A tryptophan on a helix near the C-terminus marks this site on the metalloregulation DNA-binding stress protein from Bacillales. Glutamine and lysine side chains lie beside it, and an acidic patch extends farther along the surface.

Target sequence: MSKLNDSLNVQLSNWSVLYIKLHHFHWYVKGPHFPVLHVKFEELYELAALKLDELAERILAIEGSPVSTMKEFLSLATIKEADKANSENDMLSATIADLQQLVKGLEETAVIAEEKANDAATADILTGQIEELQKQIWMLKSTLG

Starting minibinder, 78 residues: QSRRQRLLDAQYALWQQRNPLLRQRNPIRHRIRDLQASGDKSGAVQAEIASLEVELAAIVAKIEGVEAALDEVERALQ

Modelled complex:
């Protein structure tokens, strides 16, 4: 399997773990900012669903093999599942850290797409995901204060 | 506006500067690779590669400048 296929599967797995982790935050967030954060975590997991599907379909389009089981996602992801971080600020900080880690992974994959695979279309998809994540990181850091 | 918020705004603005530069860089890299892969060693092709390499170097220098500014902002936010 190609280096690009392997790197895309790591990022697909990161989005997939994050998708469930954001559901956990959506369900368990409590505090003075609950109405905003409850909605925000939902918006973020809806984003994760779109982005994980975008990567899986791109892997198929380049004749790769997307991973598609929870065991595979957990084995490949560098993002860790939710733990017992329960305060609003703990959840925000964990989300920011995860999004930053995902940006870094997507940047590494984009370099592979551009330099190893000569695949401009994959690199463009990854840059689009990075742009959206950078917007979300900025919004969440501004919320954290 | 707080110092922290100004740094966050600056960070986001720098990301917005870097991303279009990456999009400009990628086609130039691909064109150079295509010309090199063609096996055509003619003077005209070599001149085109040299011209593209100059353009690429200018864009990479801009990216490096933005990345250095990003590093500075990130350190200030720590």
């Amino acid at each position: 399997m190609s280096k690009l296929n392997d790197s895309l599967n790591v990022q697909l797995s990161n989005w997939s773990v994050l998708y469930i982790k954001l559901h956990h935050f959506h369900w368990y967030v409590k505090g003075p900012h609950f109405p905003v954060l409850h909605v925000k975590f939902e918006e973020l997991y809806e984003l994760a669903a779109l982005k994980l599907d975008e990567l899986a379909e791109r892997i198929l389009a380049i004749e790769g093999s997307p991973v598609s089981t929870m065991k595979e996602f957990l084995s490949l992801a560098t993002i860790k599942e939710a733990d017992k971080a329960n305060s609003e600020n703990d959840m925000l900080s964990a989300t920011i850290a995860d999004l930053q880690q995902l940006v870094k992974g997507l940047e590494e994959t984009a370099v592979i797409a551009e330099e190893k695979a000569n695949d401009a279309a994959t690199a463009d998809i990854l840059t689009g995901q990075i742009e959206e994540l950078q917007k979300q990181i900025w919004m969440l850091k501004s919320t954290l204060g | 506006q707080s110092r922290r918020q100004r740094l966050l705004d600056a960070q986001y603005a720098l990301w917005q500067q870097r991303n279009p530069l990456l999009r400009q860089r990628n086609p130039i890299r691909h064109r150079i690779r295509d010309l090199q892969a063609s096996g055509d060693k003619s003077g005209a092709v070599q001149a085109e590669i040299a011209s593209l390499e100059v353009e690429l170097a200018a864009i990479v220098a801009k990216i490096e400048g933005v990345e250095a500014a990003l590093d500075e902002v990130e350190r200030a936010l720590q």

All structures and outcomes here come from computational prediction, and none is a laboratory measurement. The binder lays its first helix across the site, with its early turns near the tryptophan, target W138, and its later turns facing target E131, D124, E114 and E115. Each variant makes one change to the template, the best design so far, and is ranked against it.

## Variant 1: N19→H

Binder N19 rests against target E131 and hydrogen-bonds to Q134. With N19→H, the design ranks about the same, and the template is kept. Histidine still touches E131 but loses the hydrogen bond, while binder H30 gains contact with target E114. The bond to Q134 may be dispensable, or its loss offset.

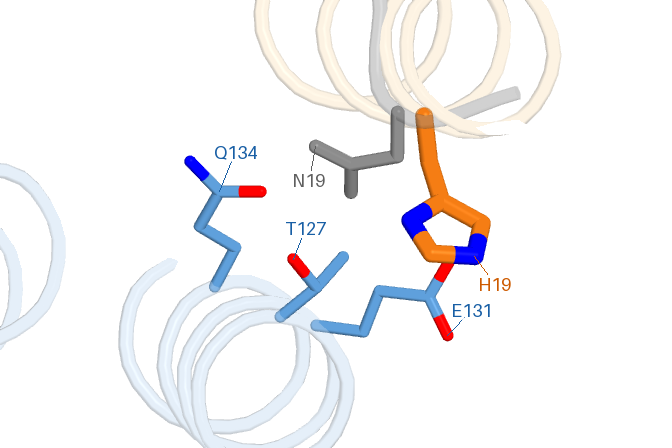
N19→H near target T127, E131 and Q134, with the old side chain gray, the new one orange and target residues blue. The close-ups each come from a single predicted structure, whose polar contacts are dashed; the text follows the consensus of the predictions, so the two can differ.

## Variant 2: Y12→S

Y12→S removes a binder ring that lies against target Q134, K135 and W138. The variant ranks far worse and is dropped. Its placement on the target cannot be predicted reliably. Serine is probably too small to cover the tryptophan and the nonpolar stems of its neighbors.

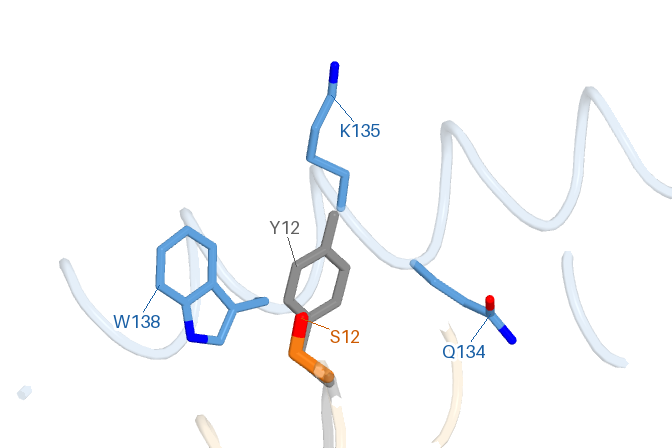
Y12→S, shown with target Q134, K135 and W138.

## Variant 3: D9→N

Binder D9 accepts a hydrogen bond from target W138, and D9→N removes its charge while preserving its shape. The ranking is essentially unchanged, so aspartate stays. Asparagine also bonds to W138, which suggests that a neutral acceptor is sufficient.

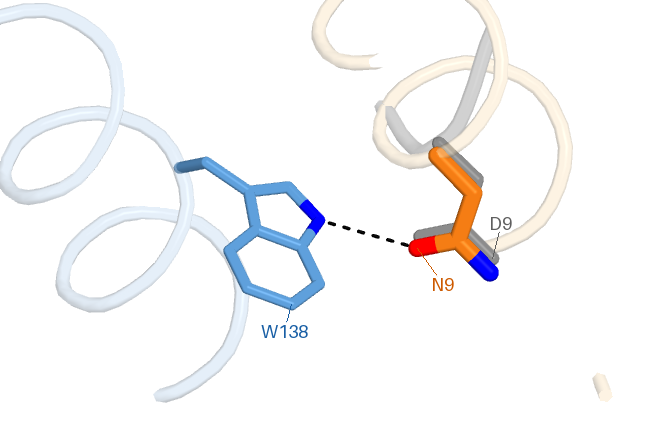
D9→N beside target W138.

## Variant 4: Y12→A

Y12→A leaves a methyl group where the binder's tyrosine meets target Q134, K135 and W138. This design ranks far worse than the template and is set aside. No dependable bound arrangement emerges. Nonpolar character alone seems insufficient without the size to reach the target.

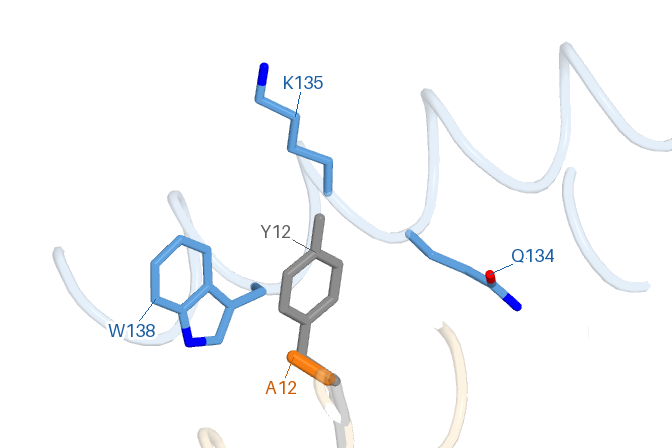
Y12→A facing target Q134, K135 and W138.

## Variant 5: Y12→Q

Y12→Q puts a flexible amide in place of the binder ring covering target Q134, K135 and W138. The result ranks far worse, and tyrosine remains. The modelled complex is again too uncertain to interpret. Glutamine is longer than serine or alanine, so the position likely needs hydrophobic bulk as well as reach.

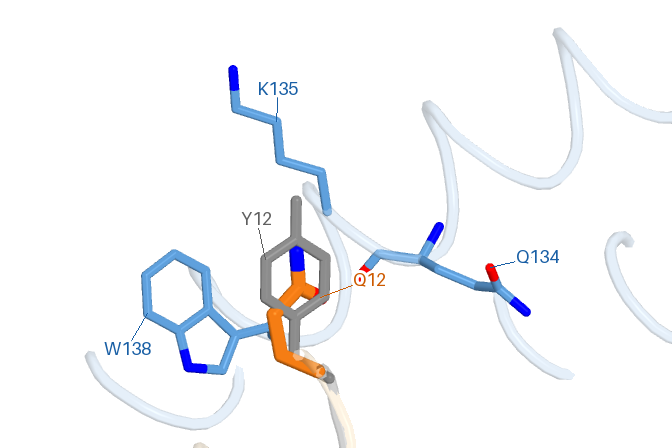
Y12→Q alongside target Q134, K135 and W138.

## Variant 6: L8→T

Binder L8 leans on target K141, and L8→T makes it smaller and more polar. The variant ranks level with the template and is not adopted. Threonine maintains the K141 contact, so leucine's full bulk appears unnecessary. Elsewhere, binder N26 and H30 gain hydrogen bonds to target E114, while binder R4 loses its packing against target G145.

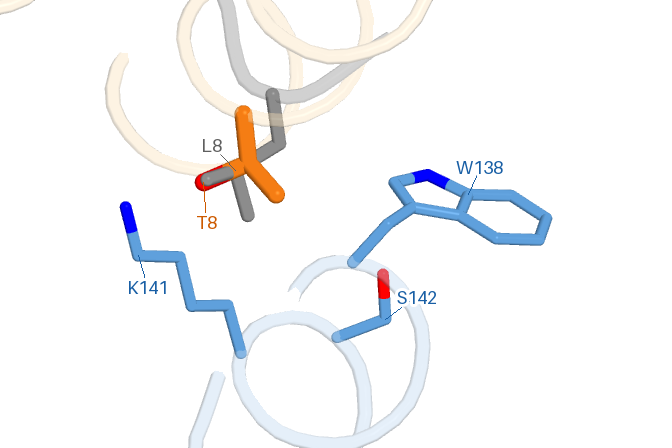
L8→T with target W138, K141 and S142.

## Variant 7: R29→Y

Binder R29 forms a salt bridge with target E115. After R29→Y, the design ranks worse, and the change is discarded. Tyrosine only grazes E115, and binder R33 loses its hydrogen bond to the backbone of target E114, although binder H30 gains contact with that residue. A neutral ring probably cannot replace a positive charge against this acidic patch.

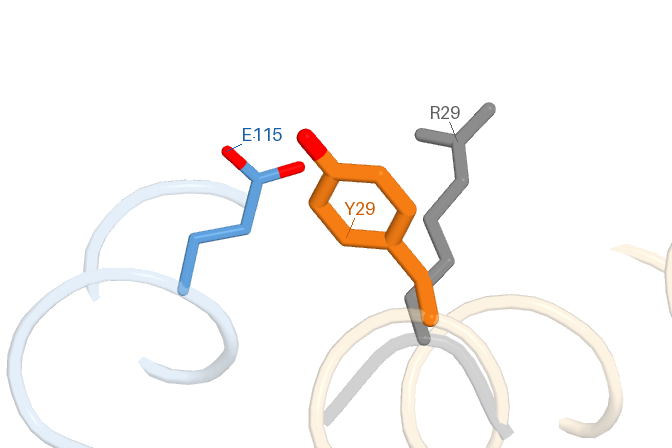
R29→Y near target E115, with the old binder laid onto the new pose.

## Variant 8: R18→Q

R18→Q neutralizes the binder arginine that pairs with target E107. The ranking holds steady, and the template stands. Glutamine makes no lasting contact with the target, so this salt bridge appears to contribute little, perhaps because water competes well for both charges.

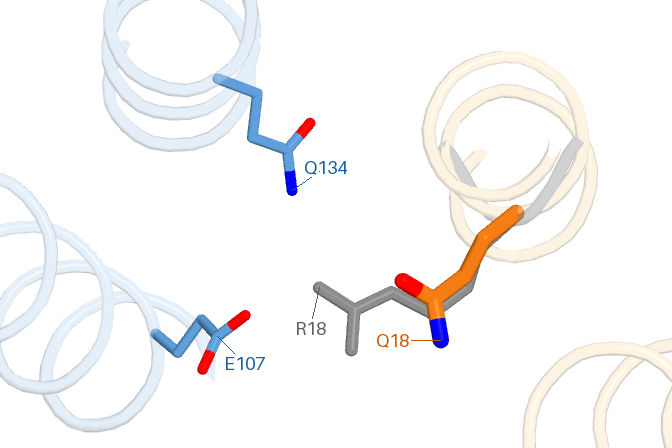
R18→Q with target E107 and Q134.

## Variant 9: P20→S

Binder P20 sits within the first helix and has no persistent contact with the target. With P20→S, the variant ranks far better and becomes the template. Serine does not engage the target either, but binder R23 gains a hydrogen bond to the backbone of target D124, and binder H30 now touches and hydrogen-bonds to target E114.

Proline lacks the backbone NH needed for regular helical hydrogen bonding. Removing it plausibly lets the helix settle against the site, so the gain may owe more to losing proline than to adding serine.

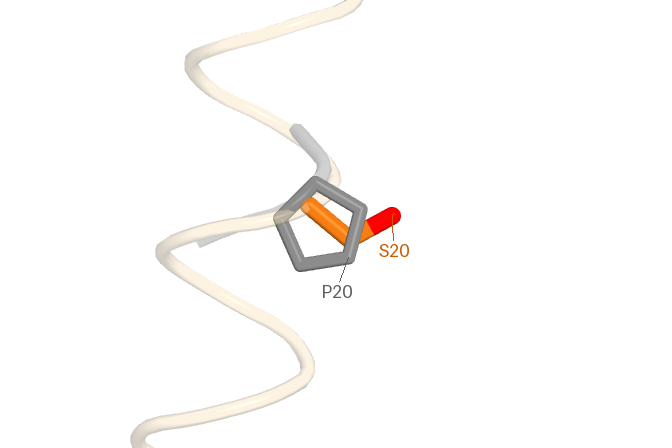
P20→S, with no target residue close enough to be drawn.

## Variant 10: Y12→M

On the template carrying S20, Y12→M offers a flexible thioether in place of the ring against target Q134, K135 and W138. It ranks worse and is not kept. Methionine reaches the same residues, but other contacts lapse: binder W15 with target I137, binder R23 with the backbone of target D124, and the packing of binder H30 against target N118. The flexible chain may seat the helix less firmly.

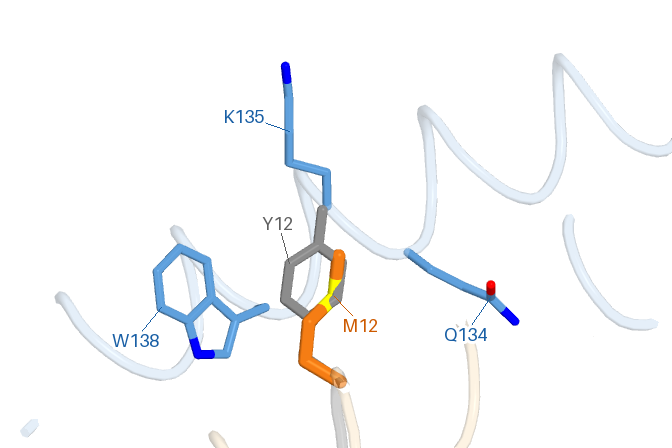
Y12→M against target Q134, K135 and W138.

## Variant 11: R33→T

In the current template, binder R33 hydrogen-bonds to target N118. Shortening it through R33→T gives a design that ranks about the same, and arginine is retained. Threonine only brushes N118, while binder R29 shifts its salt bridge from target E115 to E114. The neighboring carboxylates may give this end of the helix alternative ways to pair.

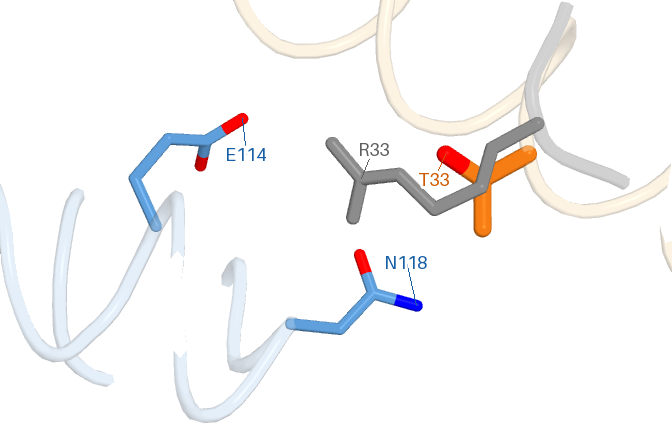
R33→T near target E114 and N118.

## Variant 12: R23→F

Binder R23 forms salt bridges with target D124 and E131, bonds to the D124 backbone and lies along T127. R23→F substitutes an uncharged ring. The variant ranks far worse and is rejected. The prediction offers no trustworthy placement from which to read contacts. A likely cause is that phenylalanine brings neither charge nor side-chain hydrogen bonds to a space between carboxylates.

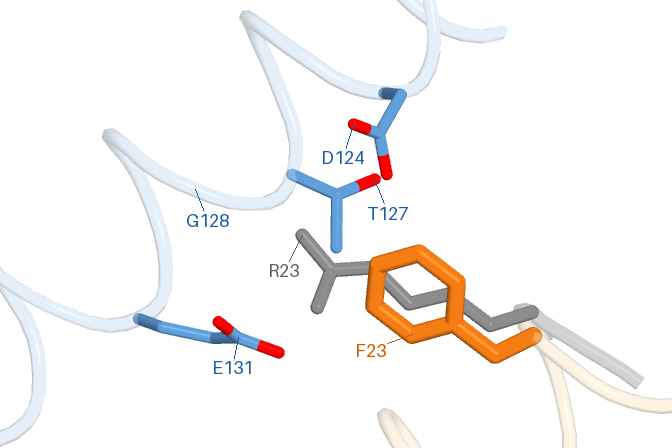
R23→F among target D124, T127, G128 and E131, with the variant laid onto the earlier design's pose.

## Variant 13: D9→L

D9→L exchanges the binder's hydrogen-bond partner for target W138 for a hydrocarbon side chain. This change ranks worse, leaving the template as it is. Leucine touches W138 without bonding to it, and binder R23 loses its bond to the backbone of target D124. Since asparagine is tolerated on the earlier template, the missing acceptor is a likelier cause than the missing charge.

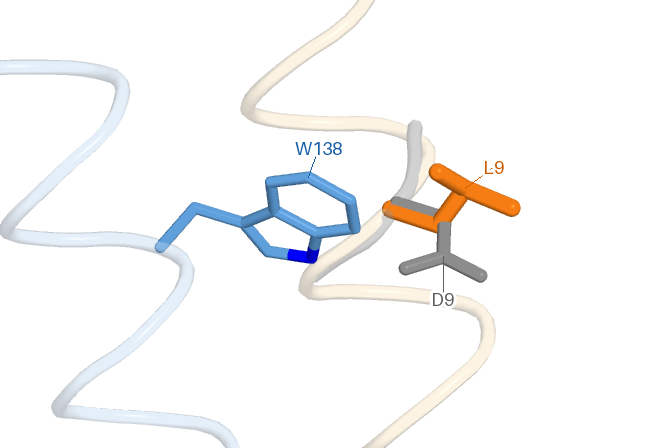
D9→L beside target W138.

## Variant 14: H30→K

Binder H30 hydrogen-bonds to target E114 and N118 and also touches A120. H30→K introduces a longer, positively charged side chain. The design ranks better and becomes the template, carrying both S20 and K30. Lysine trades the histidine's contacts for a hydrogen bond to the N118 backbone, while binder R25 and R29 gain salt bridges with target E114. The benefit may come from freeing E114 for these arginines and adding positive charge near an acidic surface.

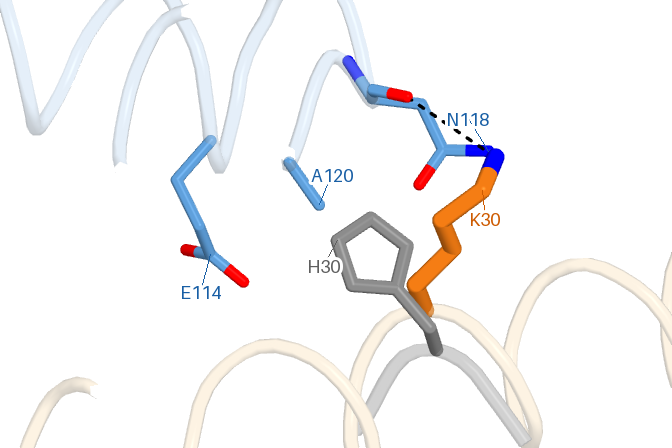
H30→K with target E114, N118 and A120.

## Variant 15: Y12→F

Y12→F removes only the hydroxyl from the binder ring that contacts target Q134, K135 and W138. The variant ranks on a par with the template, which keeps its tyrosine. Phenylalanine preserves these contacts, suggesting that the hydroxyl adds little to the nonpolar ring.

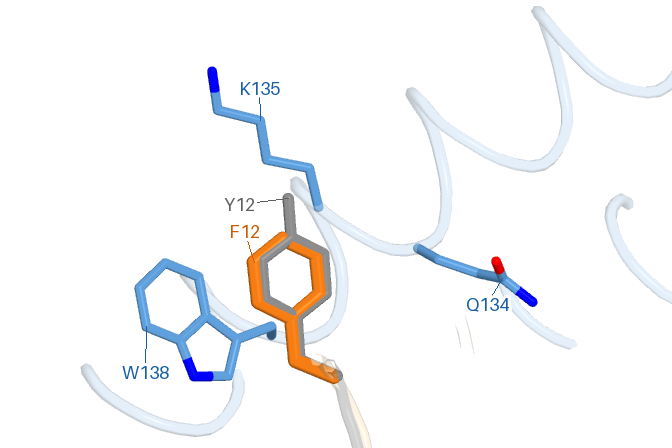
Y12→F next to target Q134, K135 and W138.

## Variant 16: Y12→L

Y12→L places a branched aliphatic group where the binder's ring meets target Q134, K135 and W138. No clear difference in rank results, and the change is not carried forward. Leucine touches only W138, while binder W15 loses contact with target I137 and binder N19 with target E131.

A bulky hydrophobe against W138 may therefore suffice without being aromatic. The contacts do not explain why leucine is tolerated when methionine is not, and the two are tested on different templates.

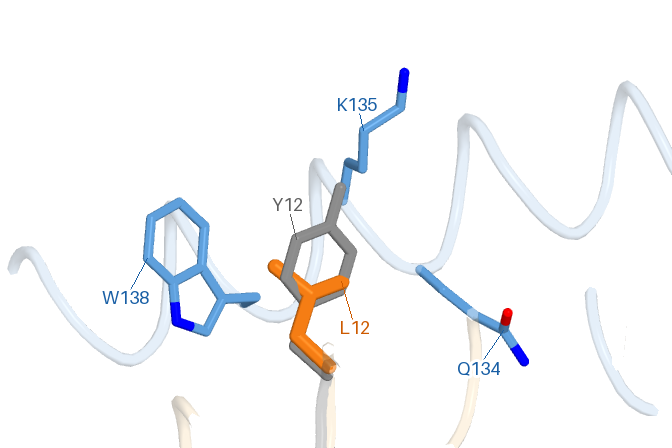
Y12→L, shown with target Q134, K135 and W138.

## The resulting design

The best design overall combines P20→S and H30→K. It ranks far better than the start, and its interface is predicted with confidence.

Final sequence: QSRRQRLLDAQYALWQQRNSLLRQRNPIRKRIRDLQASGDKSGAVQAEIASLEVELAAIVAKIEGVEAALDEVERALQ

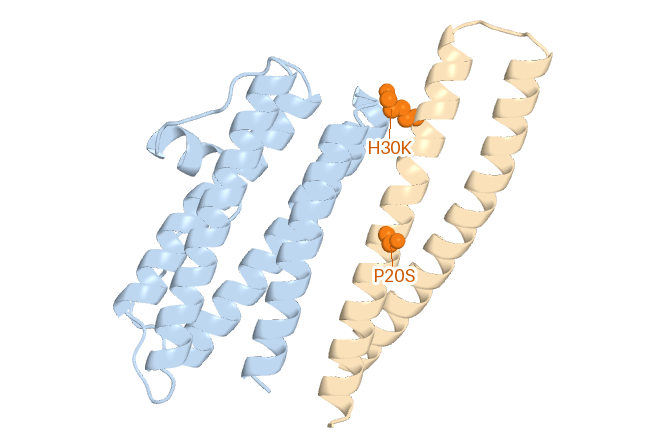
The whole final complex, with the target pale blue, the binder pale orange and the side chains that differ from the start as orange spheres.

The predictions favor a helix anchored at binder positions 12 and 23. Position 12 calls for a bulky hydrophobic side chain against target W138: tyrosine, phenylalanine and leucine serve, while methionine does less well. Position 23 favors arginine between target D124 and E131, although phenylalanine is the only alternative tried. In support, the predictions prefer a hydrogen-bond acceptor at binder position 9 for target W138, and positive side chains at positions 29 and 30 near target E114, E115 and N118. Binder positions 8, 18, 19 and 33 each tolerate the one substitution tested.

For predicted binding, the choices to avoid are small or strongly polar residues at position 12, neutral rings in place of the arginines at 23 and 29, a purely nonpolar side chain at 9, and proline at 20, within the binding helix.